Researcher: A phenylalanine in a loop, beside a stretch of helix bearing small side chains, marks this site on regulatory protein RecX from Bacteroidales.

The target sequence is MKRRNSPKQLTYDEALNKAASYCSLAEKCVADVTAKMEVWGVEKSFIEKIINQLKADKFIDEQRFAEYYARDKFHFNKWGKVKIAIMLRSKNIDAEKIKNALDSINEHEYEQTVCELLREKTKNLNYKSDYEKQGKLFQFALNRGFEKKTIEAALKTLRYSR

The starting design, a 78-residue minibinder, is SVEELIRKAKRLLKYLKFLVVQKRRSGGKDPEIDEQIKEVVEKVKEVLKKLKKESKGKAKDAIKEIEEALNMLEKMAQ

Here is the predicted structure of the unmutated complex.
């Protein structure tokens, strides 16, 4: 503690300031900020009020968070929509916001990414037959959270690509 | 990325505005708020520096908007 050496209970204003600072670091959802305030020992009676204030001031916006999260995980972690949805549900994001966030991913780019991932995976893949190759590639993409139909289309594309 | 730097600057400016309002409500007597304002101003300046370098002239409107907001908030903090 820079200013205080008696870190007893945070006042409402101190907790609000600390939570607003936390939101300034990166996009946050209600679940993230709530968990952080619990770690800080913020009085439970303050938590709901602080969350409502942070939403009113647009420090928290769960649709904005969901869209950012989905695009970030897709672009940088190459996660499929199934895996992204599971993670957003674990953060208590409602189904409609999850759907809207997943819909914000460019579909052409999404399909091309699956093809690229499968092409890269093929370079180091051990297999005895084309059937085994297709099965291993399917499972690889399924484990990353891509949908069955998307994977099947990508495998078809790779099969006819020279 | 340029988009990520713009987003970061806007989040920091939102928090800076929050701090400036808190300072004015406290009658300007809270040294911790003053320190926080200084820290956030420096962070916005760092983001602006990176943004100017990485955008290569393509984000001039966003940079101008961020600079104007920063200047206004610094004046309000005095």
């Amino acid at each position: 503690m820079k200013r205080r050496n008696s870190p007893k209970q945070l006042t409402y204003d101190e907790a609000l300031n600390k939570a607003a600072s936390y939101c300034s670091l990166a996009e946050k959802c209600v679940a993230d900020v709530t968990a952080k305030m619990e770690v800080w020992g913020v009085e439970k009676s303050f938590i709901e009020k602080i969350i409502n204030q942070l939403k009113a001031d647009k420090f928290i916006d769960e649709q904005r968070f969901a869209e950012y999260y989905a695009r970030d995980k897709f672009h940088f972690n190459k996660w499929g929509k199934v895996k992204i949805a599971i993670m957003l549900r674990s953060k208590n994001i409602d189904a409609e916001k999850i759907k809207n966030a997943l819909d914000s991913i460019n579909e052409h780019e999404y399909e091309q990414t699956v093809c690229e991932l499968l092409r890269e995976k093929t370079k180091n893949l051990n297999y005895k037959s084309d059937y085994e190759k297709q099965g291993k590639l399917f499972q690889f993409a399924l484990n990353r959270g891509f949908e069955k139909k998307t994977i099947e289309a990508a495998l078809k594309t790779l099969r006819y690509s020279r | 990325s340029v988009e990520e730097l713009i987003r970061k600057a806007k989040r920091l400016l939102k928090y800076l505005k929050f701090l400036v309002v808190q300072k004015r409500r406290s009658g300007g007597k809270d040294p911790e708020i003053d320190e926080q304002i200084k820290e956030v101003v420096e962070k916005v300046k760092e983001v602006l520096k990176k943004l100017k370098k990485e955008s290569k002239g393509k984000a001039k409107d966003a940079i101008k908007e961020i600079e104007e907001a920063l200047n206004m908030l610094e004046k309000m903090a005095q």

How does it sit?

Modeller: Mainly along its first helix, with binder Phe18 against that phenylalanine, target Phe59. All structures and binding effects here come from calculation, with nothing measured. Each trial mutates the best binder so far, the template.

Researcher: The first trial makes L12H and K14R in that helix. Leu12 grazes target Ser24, and Lys14 rests on target Lys58 and Phe59. What happens?

Modeller: It comes out ahead in the prediction and becomes the template. His12 still only grazes, while Arg14 keeps the packing and adds a hydrogen bond to the backbone of target Lys58. That bond may outweigh repulsion from nearby target Arg64, though neither mutation is tested alone.

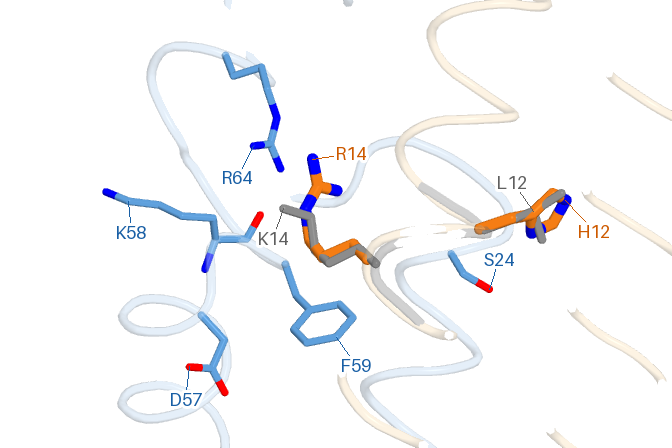
K14R and L12H near target Ser24, Lys58, Phe59 and Arg64, with old side chains gray, new ones orange and target residues blue. The close-ups each come from a single predicted structure, whose polar contacts are dashed; the text counts only contacts that most of the models share.

Researcher: What about Y15H with L19N? Tyr15 hydrogen-bonds to target Asn17 and covers Ala20, Ser21 and Ser24. Leu19 just brushes that asparagine.

Modeller: Predicted binding is far weaker, and no reliable pose emerges. Small target side chains probably leave room for a broad ring, which histidine fills less well.

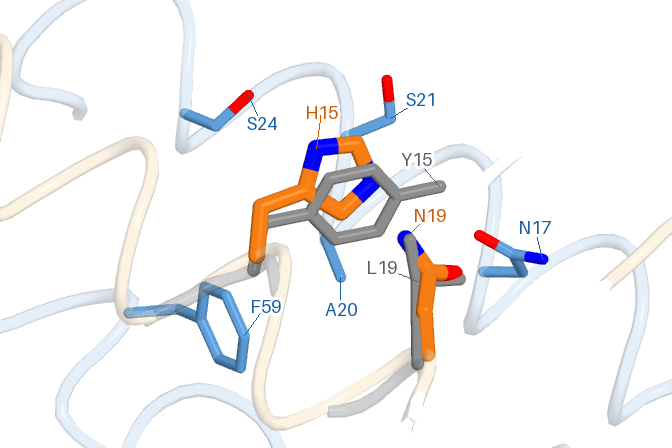
Y15H and L19N overlaid on the template's pose, near target Asn17, Ala20 and Ser21.

Researcher: Next come E4K, R7K and R11M. Glu4 now skims target Phe76, Arg7 lies near target Arg71, and Arg11 hydrogen-bonds to the backbone of target Ser24 and Leu25.

Modeller: This falls behind in the prediction. Lys4 and Lys7 form salt bridges with target Asp72 and Glu27 respectively. Met11 packs against the target but cannot donate those hydrogen bonds, a loss that may outweigh the gains.

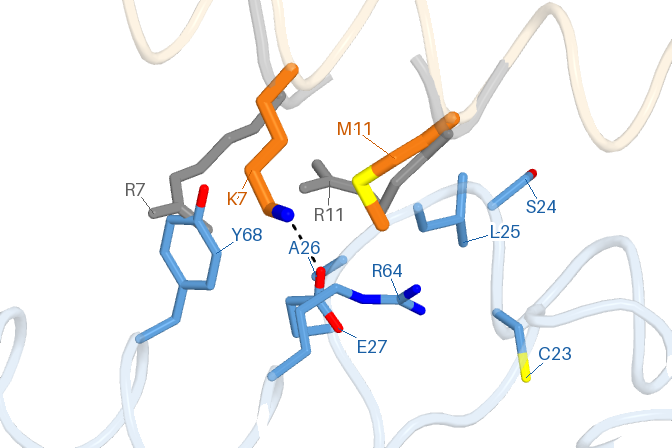
R11M and R7K near target Ser24, Leu25, Glu27 and Tyr68.

Researcher: And R7Y, R14E and F18N? Arg7 neighbours target Arg71, Arg14 bonds to the target backbone, and Phe18 touches target Leu16, Asn17, Ala20 and Phe59.

Modeller: The variant comes out far behind, with no dependable predicted pose. Glutamate cannot donate arginine's hydrogen bond, and asparagine suits a greasy patch poorly. Either could contribute.

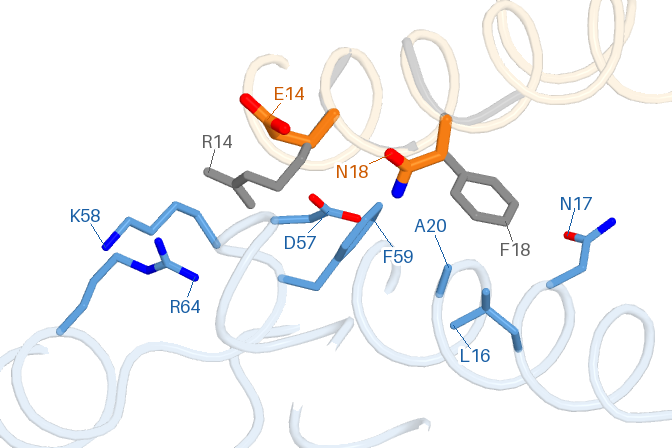
F18N and R14E overlaid on the template's pose, near target Leu16, Lys58 and Phe59.

Researcher: H12Q and Y15N change the histidine grazing target Ser24 and the tyrosine over target Ala20 and Ser21.

Modeller: Predicted binding is much weaker, and the placement is uncertain. Asparagine can hydrogen-bond but likely offers too little surface to replace the ring.

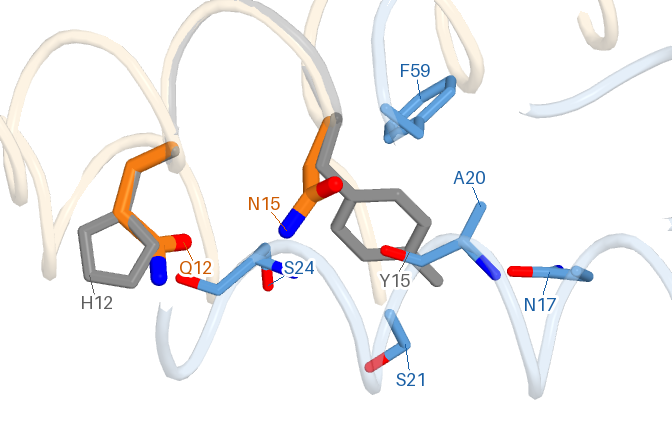
Y15N and H12Q overlaid on the template's pose, near target Asn17, Ala20 and Ser24.

Researcher: How about F18L, V20A and R25K? Phe18 sits on the target's Leu16 and Phe59 patch, while Val20 and Arg25 have no lasting contacts.

Modeller: Predicted binding is stronger, so this is the new template. Leu18 keeps that patch but leaves target Ala20. Lys25 forms a salt bridge with target Asp13, and binder Gln22 gains hydrogen bonds to target Asn17 and the Asp13 backbone. Perhaps the smaller leucine lets this end of the helix settle closer.

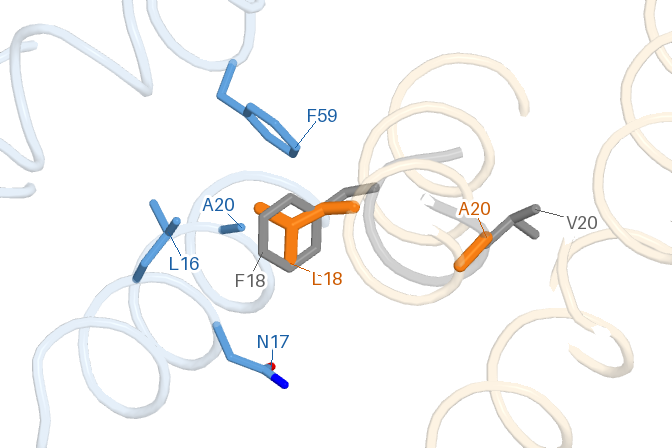
F18L and V20A, with target Leu16, Asn17, Ala20 and Phe59.

Researcher: K8A, K10P and E74M alter two first-helix lysines and a third-helix glutamate, none in steady contact with the target.

Modeller: The prediction is about level, and the template stays. The replacements make no lasting contacts either. Proline usually strains a helix, but no clear cost appears here.

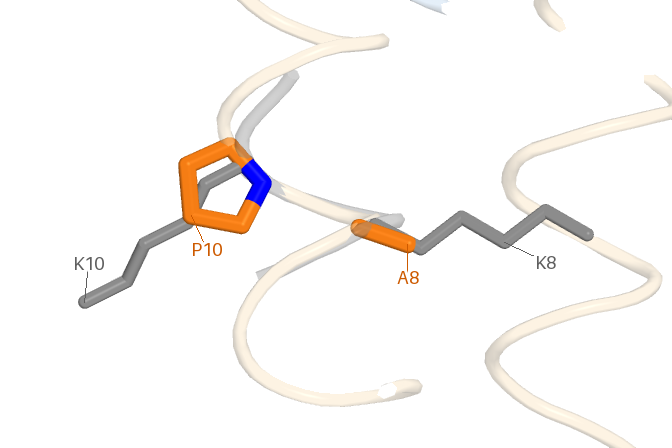
K8A and K10P, with no target residue close enough to draw.

Researcher: What of E4D and K25S? Glu4 lightly touches target Phe76, and Lys25 pairs with target Asp13.

Modeller: Predicted binding is essentially unchanged. Neither shorter side chain holds a contact, which suggests the Lys25 salt bridge contributes little.

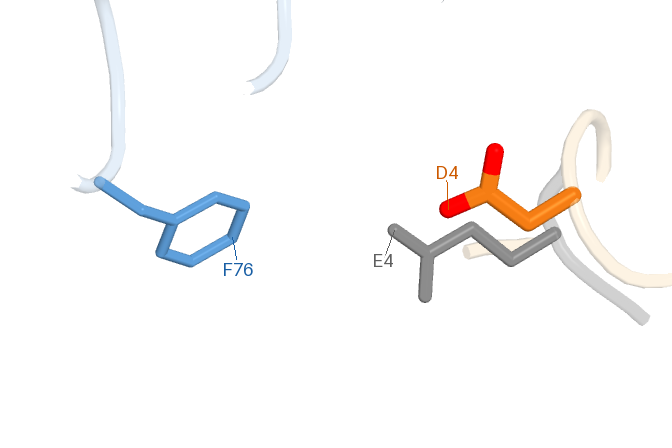
E4D beside target Phe76.

Researcher: R11K and Y15K replace the arginine bonded to the target's Ser24 and Leu25 backbone, and the tyrosine bonded to target Asn17.

Modeller: That lands far behind in the prediction, without a settled pose. Lysine keeps arginine's charge but lacks its flat, branched hydrogen-bonding head, and it is probably a poor substitute for a ring too.

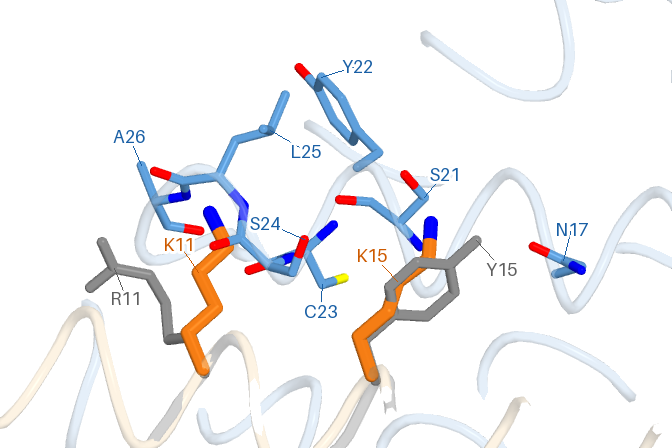
Y15K and R11K overlaid on the template's pose, near target Asn17, Ser24 and Leu25.

Researcher: Take R7Q, R11K and L18F. Arg7 now leans on target Tyr68, Arg11 holds the target backbone, and Leu18 meets target Leu16, Asn17 and Phe59.

Modeller: Predicted binding is far weaker, with no trustworthy pose. Phenylalanine at 18 is compatible with docking in earlier templates, so losing the arginines is the likelier cause.

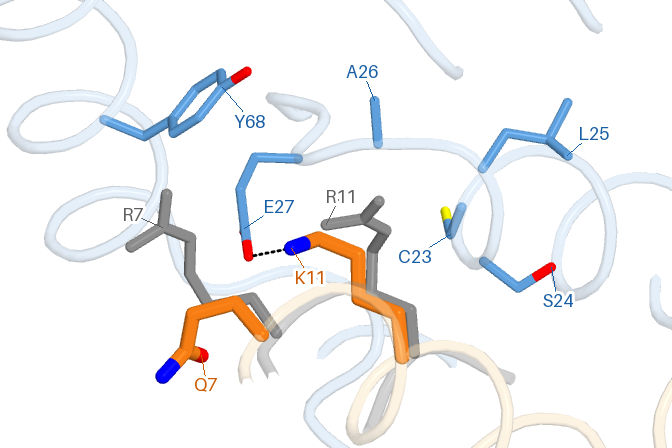
R11K and R7Q near target Ser24, Leu25 and Tyr68.

Researcher: And E4M with Q22M? Glu4 skims target Phe76, while Gln22 hydrogen-bonds to target Asp13 and Asn17.

Modeller: The pair comes out ahead in the prediction and is carried forward. Met4 packs against target Phe76, and Met22 against target Asp13, Leu16 and Asn17. Binder Arg7 gains a salt bridge to target Asp72, while binder Leu18 leaves target Asn17. Flexible nonpolar packing seems to repay the lost hydrogen bonds, though the methionines' shares cannot be separated.

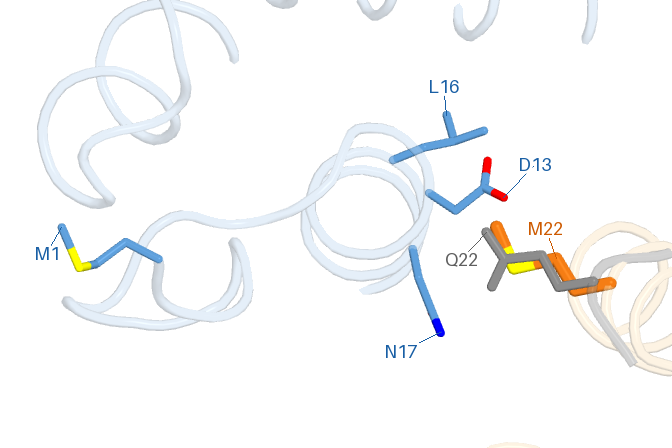
Q22M near target Asp13, Leu16 and Asn17.

Researcher: R11T and Y15H come next. Arg11 bonds to the target backbone and touches Ala26; Tyr15 spans target Asn17 to Ser24.

Modeller: Predicted binding is much weaker. Thr11 merely touches target Ser24. His15 keeps the hydrogen bond to target Asn17 and reaches Phe59, but loses Ala20 and Ser24. Binder Arg14 gains a bond to the target's Asp57 backbone, yet binder Glu3 and Arg7 lose their salt bridges to target Arg71 and Asp72. The smaller side chains may let the helix shift.

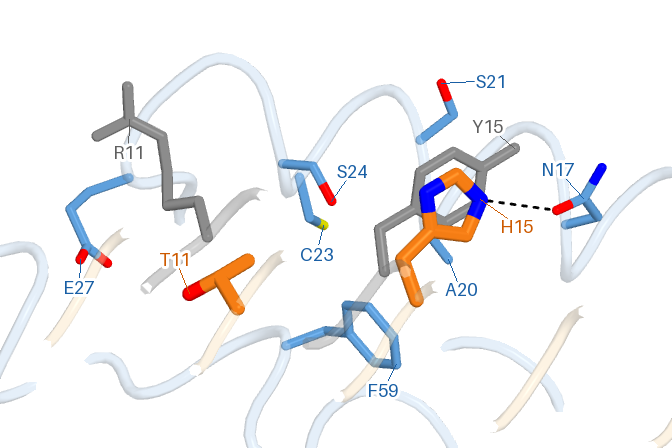
Y15H and R11T near target Asn17, Ser21, Ser24 and Phe59.

Researcher: What about H12F, L18I and L19Y? His12 and Leu19 brush target Ser24 and Asn17 respectively, and Leu18 rests on target Leu16 and Phe59.

Modeller: The variant trails far behind in the prediction and has no clear pose. New rings might crowd the interface, or isoleucine's branching might fit poorly, but no contacts settle it.

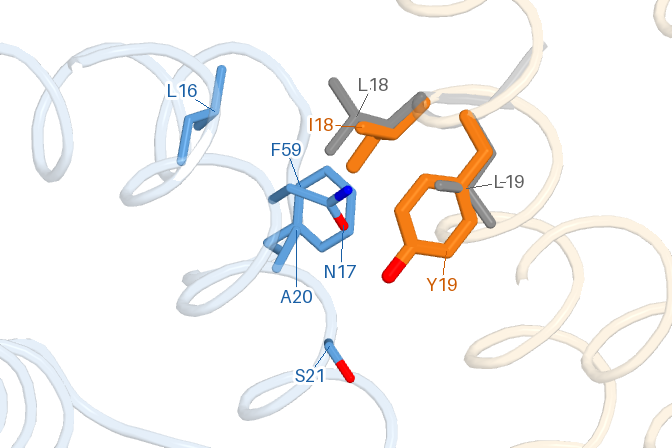
L18I and L19Y overlaid on the template's pose, near target Leu16, Asn17 and Phe59.

Researcher: Now M4R and Y15F. Met4 lies against target Phe76, and Tyr15 both packs and hydrogen-bonds to target Asn17.

Modeller: Predicted binding barely moves, so the template stands. Arg4 also lies against target Phe76. Phe15 loses target Asn17 but still covers Ala20, Ser21 and Ser24, suggesting that the ring matters more than the hydroxyl.

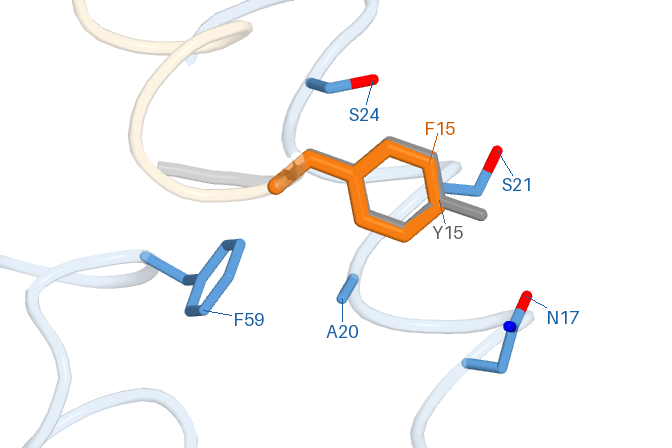
Y15F near target Asn17, Ala20, Ser21 and Ser24.

Researcher: L16F and E32K sit in the binder's first and second helices, where neither old residue steadily touches the target.

Modeller: The prediction is roughly a tie. The new residues also stay clear of the target, which probably explains it.

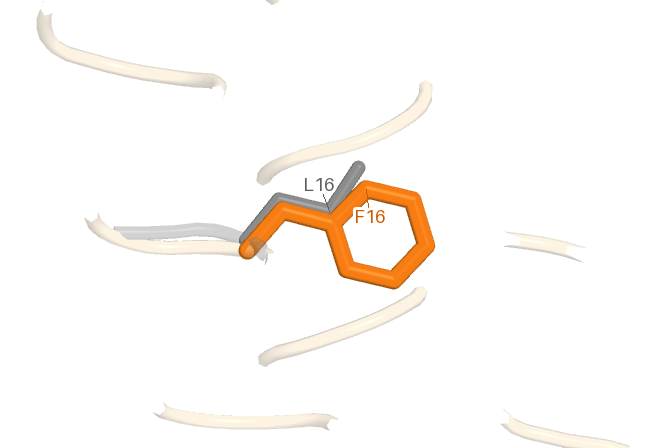
L16F, with no target residue close enough to draw.

Researcher: And R7Y with Y15A? Arg7 engages target Tyr68 and Asp72, and Tyr15 covers target Ala20 and the nearby serines.

Modeller: Far weaker predicted binding, with no convincing pose. Tyrosine cannot form the salt bridge, and alanine presumably leaves a gap where the ring lay.

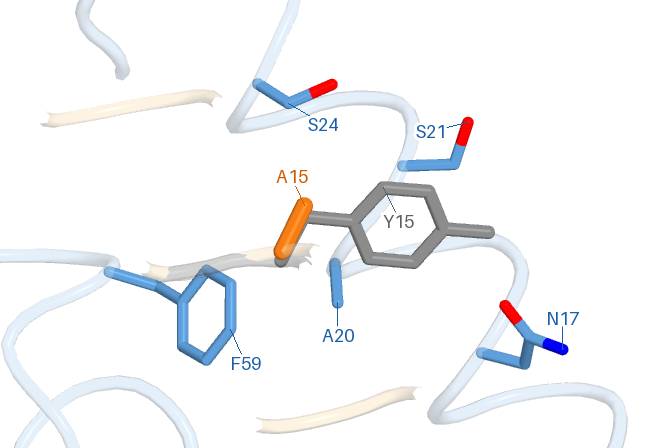
Y15A overlaid on the template's pose, near target Ala20, Ser21 and Ser24.

Researcher: R11V, R14V and Y15H replace both arginines that bond to the target backbone, plus the tyrosine at target Asn17.

Modeller: This comes out far behind in the prediction, its placement unresolved. Valine is short and has no side-chain donor, so both backbone attachments are probably gone.

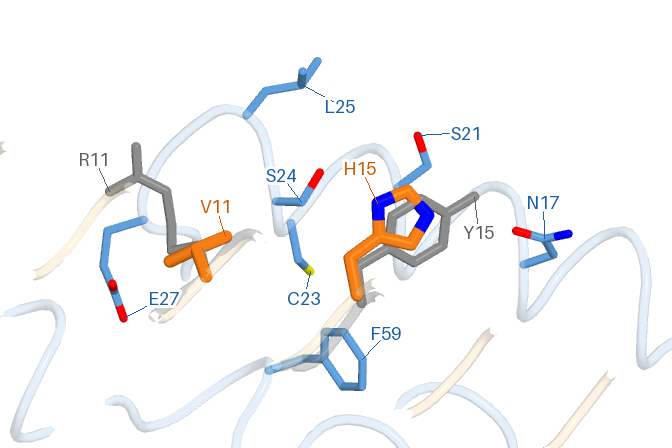
Y15H and R11V overlaid on the template's pose, near target Asn17, Ser24 and Leu25.

Researcher: How do Y15F, L19Y and M22F fare? Tyr15 bonds to target Asn17, Leu19 brushes it, and Met22 touches it along with target Asp13 and Leu16.

Modeller: Predicted binding is much weaker, and no firm pose appears. Y15F is tolerated alongside M4R, so suspicion falls on the rings at 19 and 22, which may crowd target Asn17.

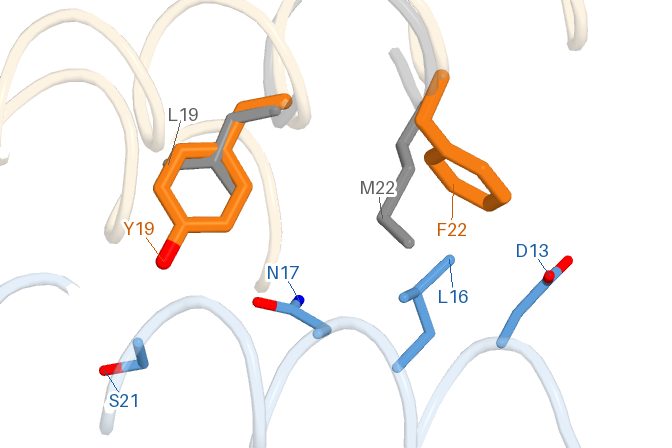
M22F and L19Y overlaid on the template's pose, near target Asp13, Leu16 and Asn17.

Researcher: What about E3W and Y15S? Glu3 pairs with target Arg71, and Tyr15 lies across target Ala20, Ser21 and Ser24.

Modeller: They fall far behind in the prediction, without a reliable pose. Serine offers a hydroxyl but no ring, and tryptophan forfeits the charge pair; both could matter.

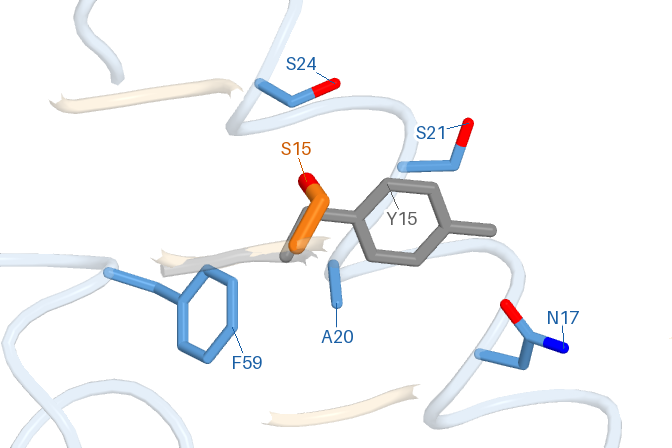
Y15S overlaid on the template's pose, near target Asn17, Ala20 and Ser24.

Researcher: Which design is best overall?

Modeller: The one carrying E4M, L12H, K14R, F18L, V20A, Q22M and R25K. Its predicted binding is far stronger than the start's, and its modelled interface is confident.

Its sequence is SVEMLIRKAKRHLRYLKLLAVMKRKSGGKDPEIDEQIKEVVEKVKEVLKKLKKESKGKAKDAIKEIEEALNMLEKMAQ

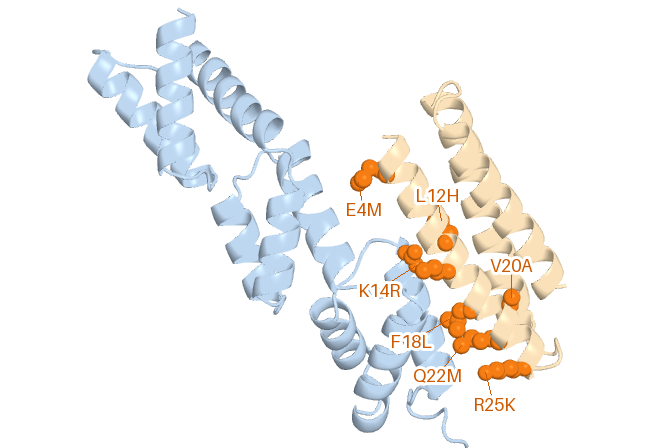
The final complex, with target pale blue, binder pale orange and mutated side chains as orange spheres.

Researcher: So what does this target want?

Modeller: The predictions favor one helix face with tyrosine, or perhaps phenylalanine, at binder position 15, over target Ala20, Ser21 and Ser24. They favor arginines at binder positions 11 and 14 for hydrogen bonds to the target backbone, Leu18 against target Leu16 and Phe59, and Met22 alongside.

Toward the helix's start, binder Glu3 and Arg7 pair with target Arg71 and Asp72, and a long side chain at 4 reaches target Phe76. Binder Gln36 adds a hydrogen bond to target Asn17 from the second helix.

The predictions disfavor replacing Arg11, putting anything smaller or non-aromatic at 15, and adding rings around 19 and 22. Since the mutations come in groups, each of these preferences remains an inference.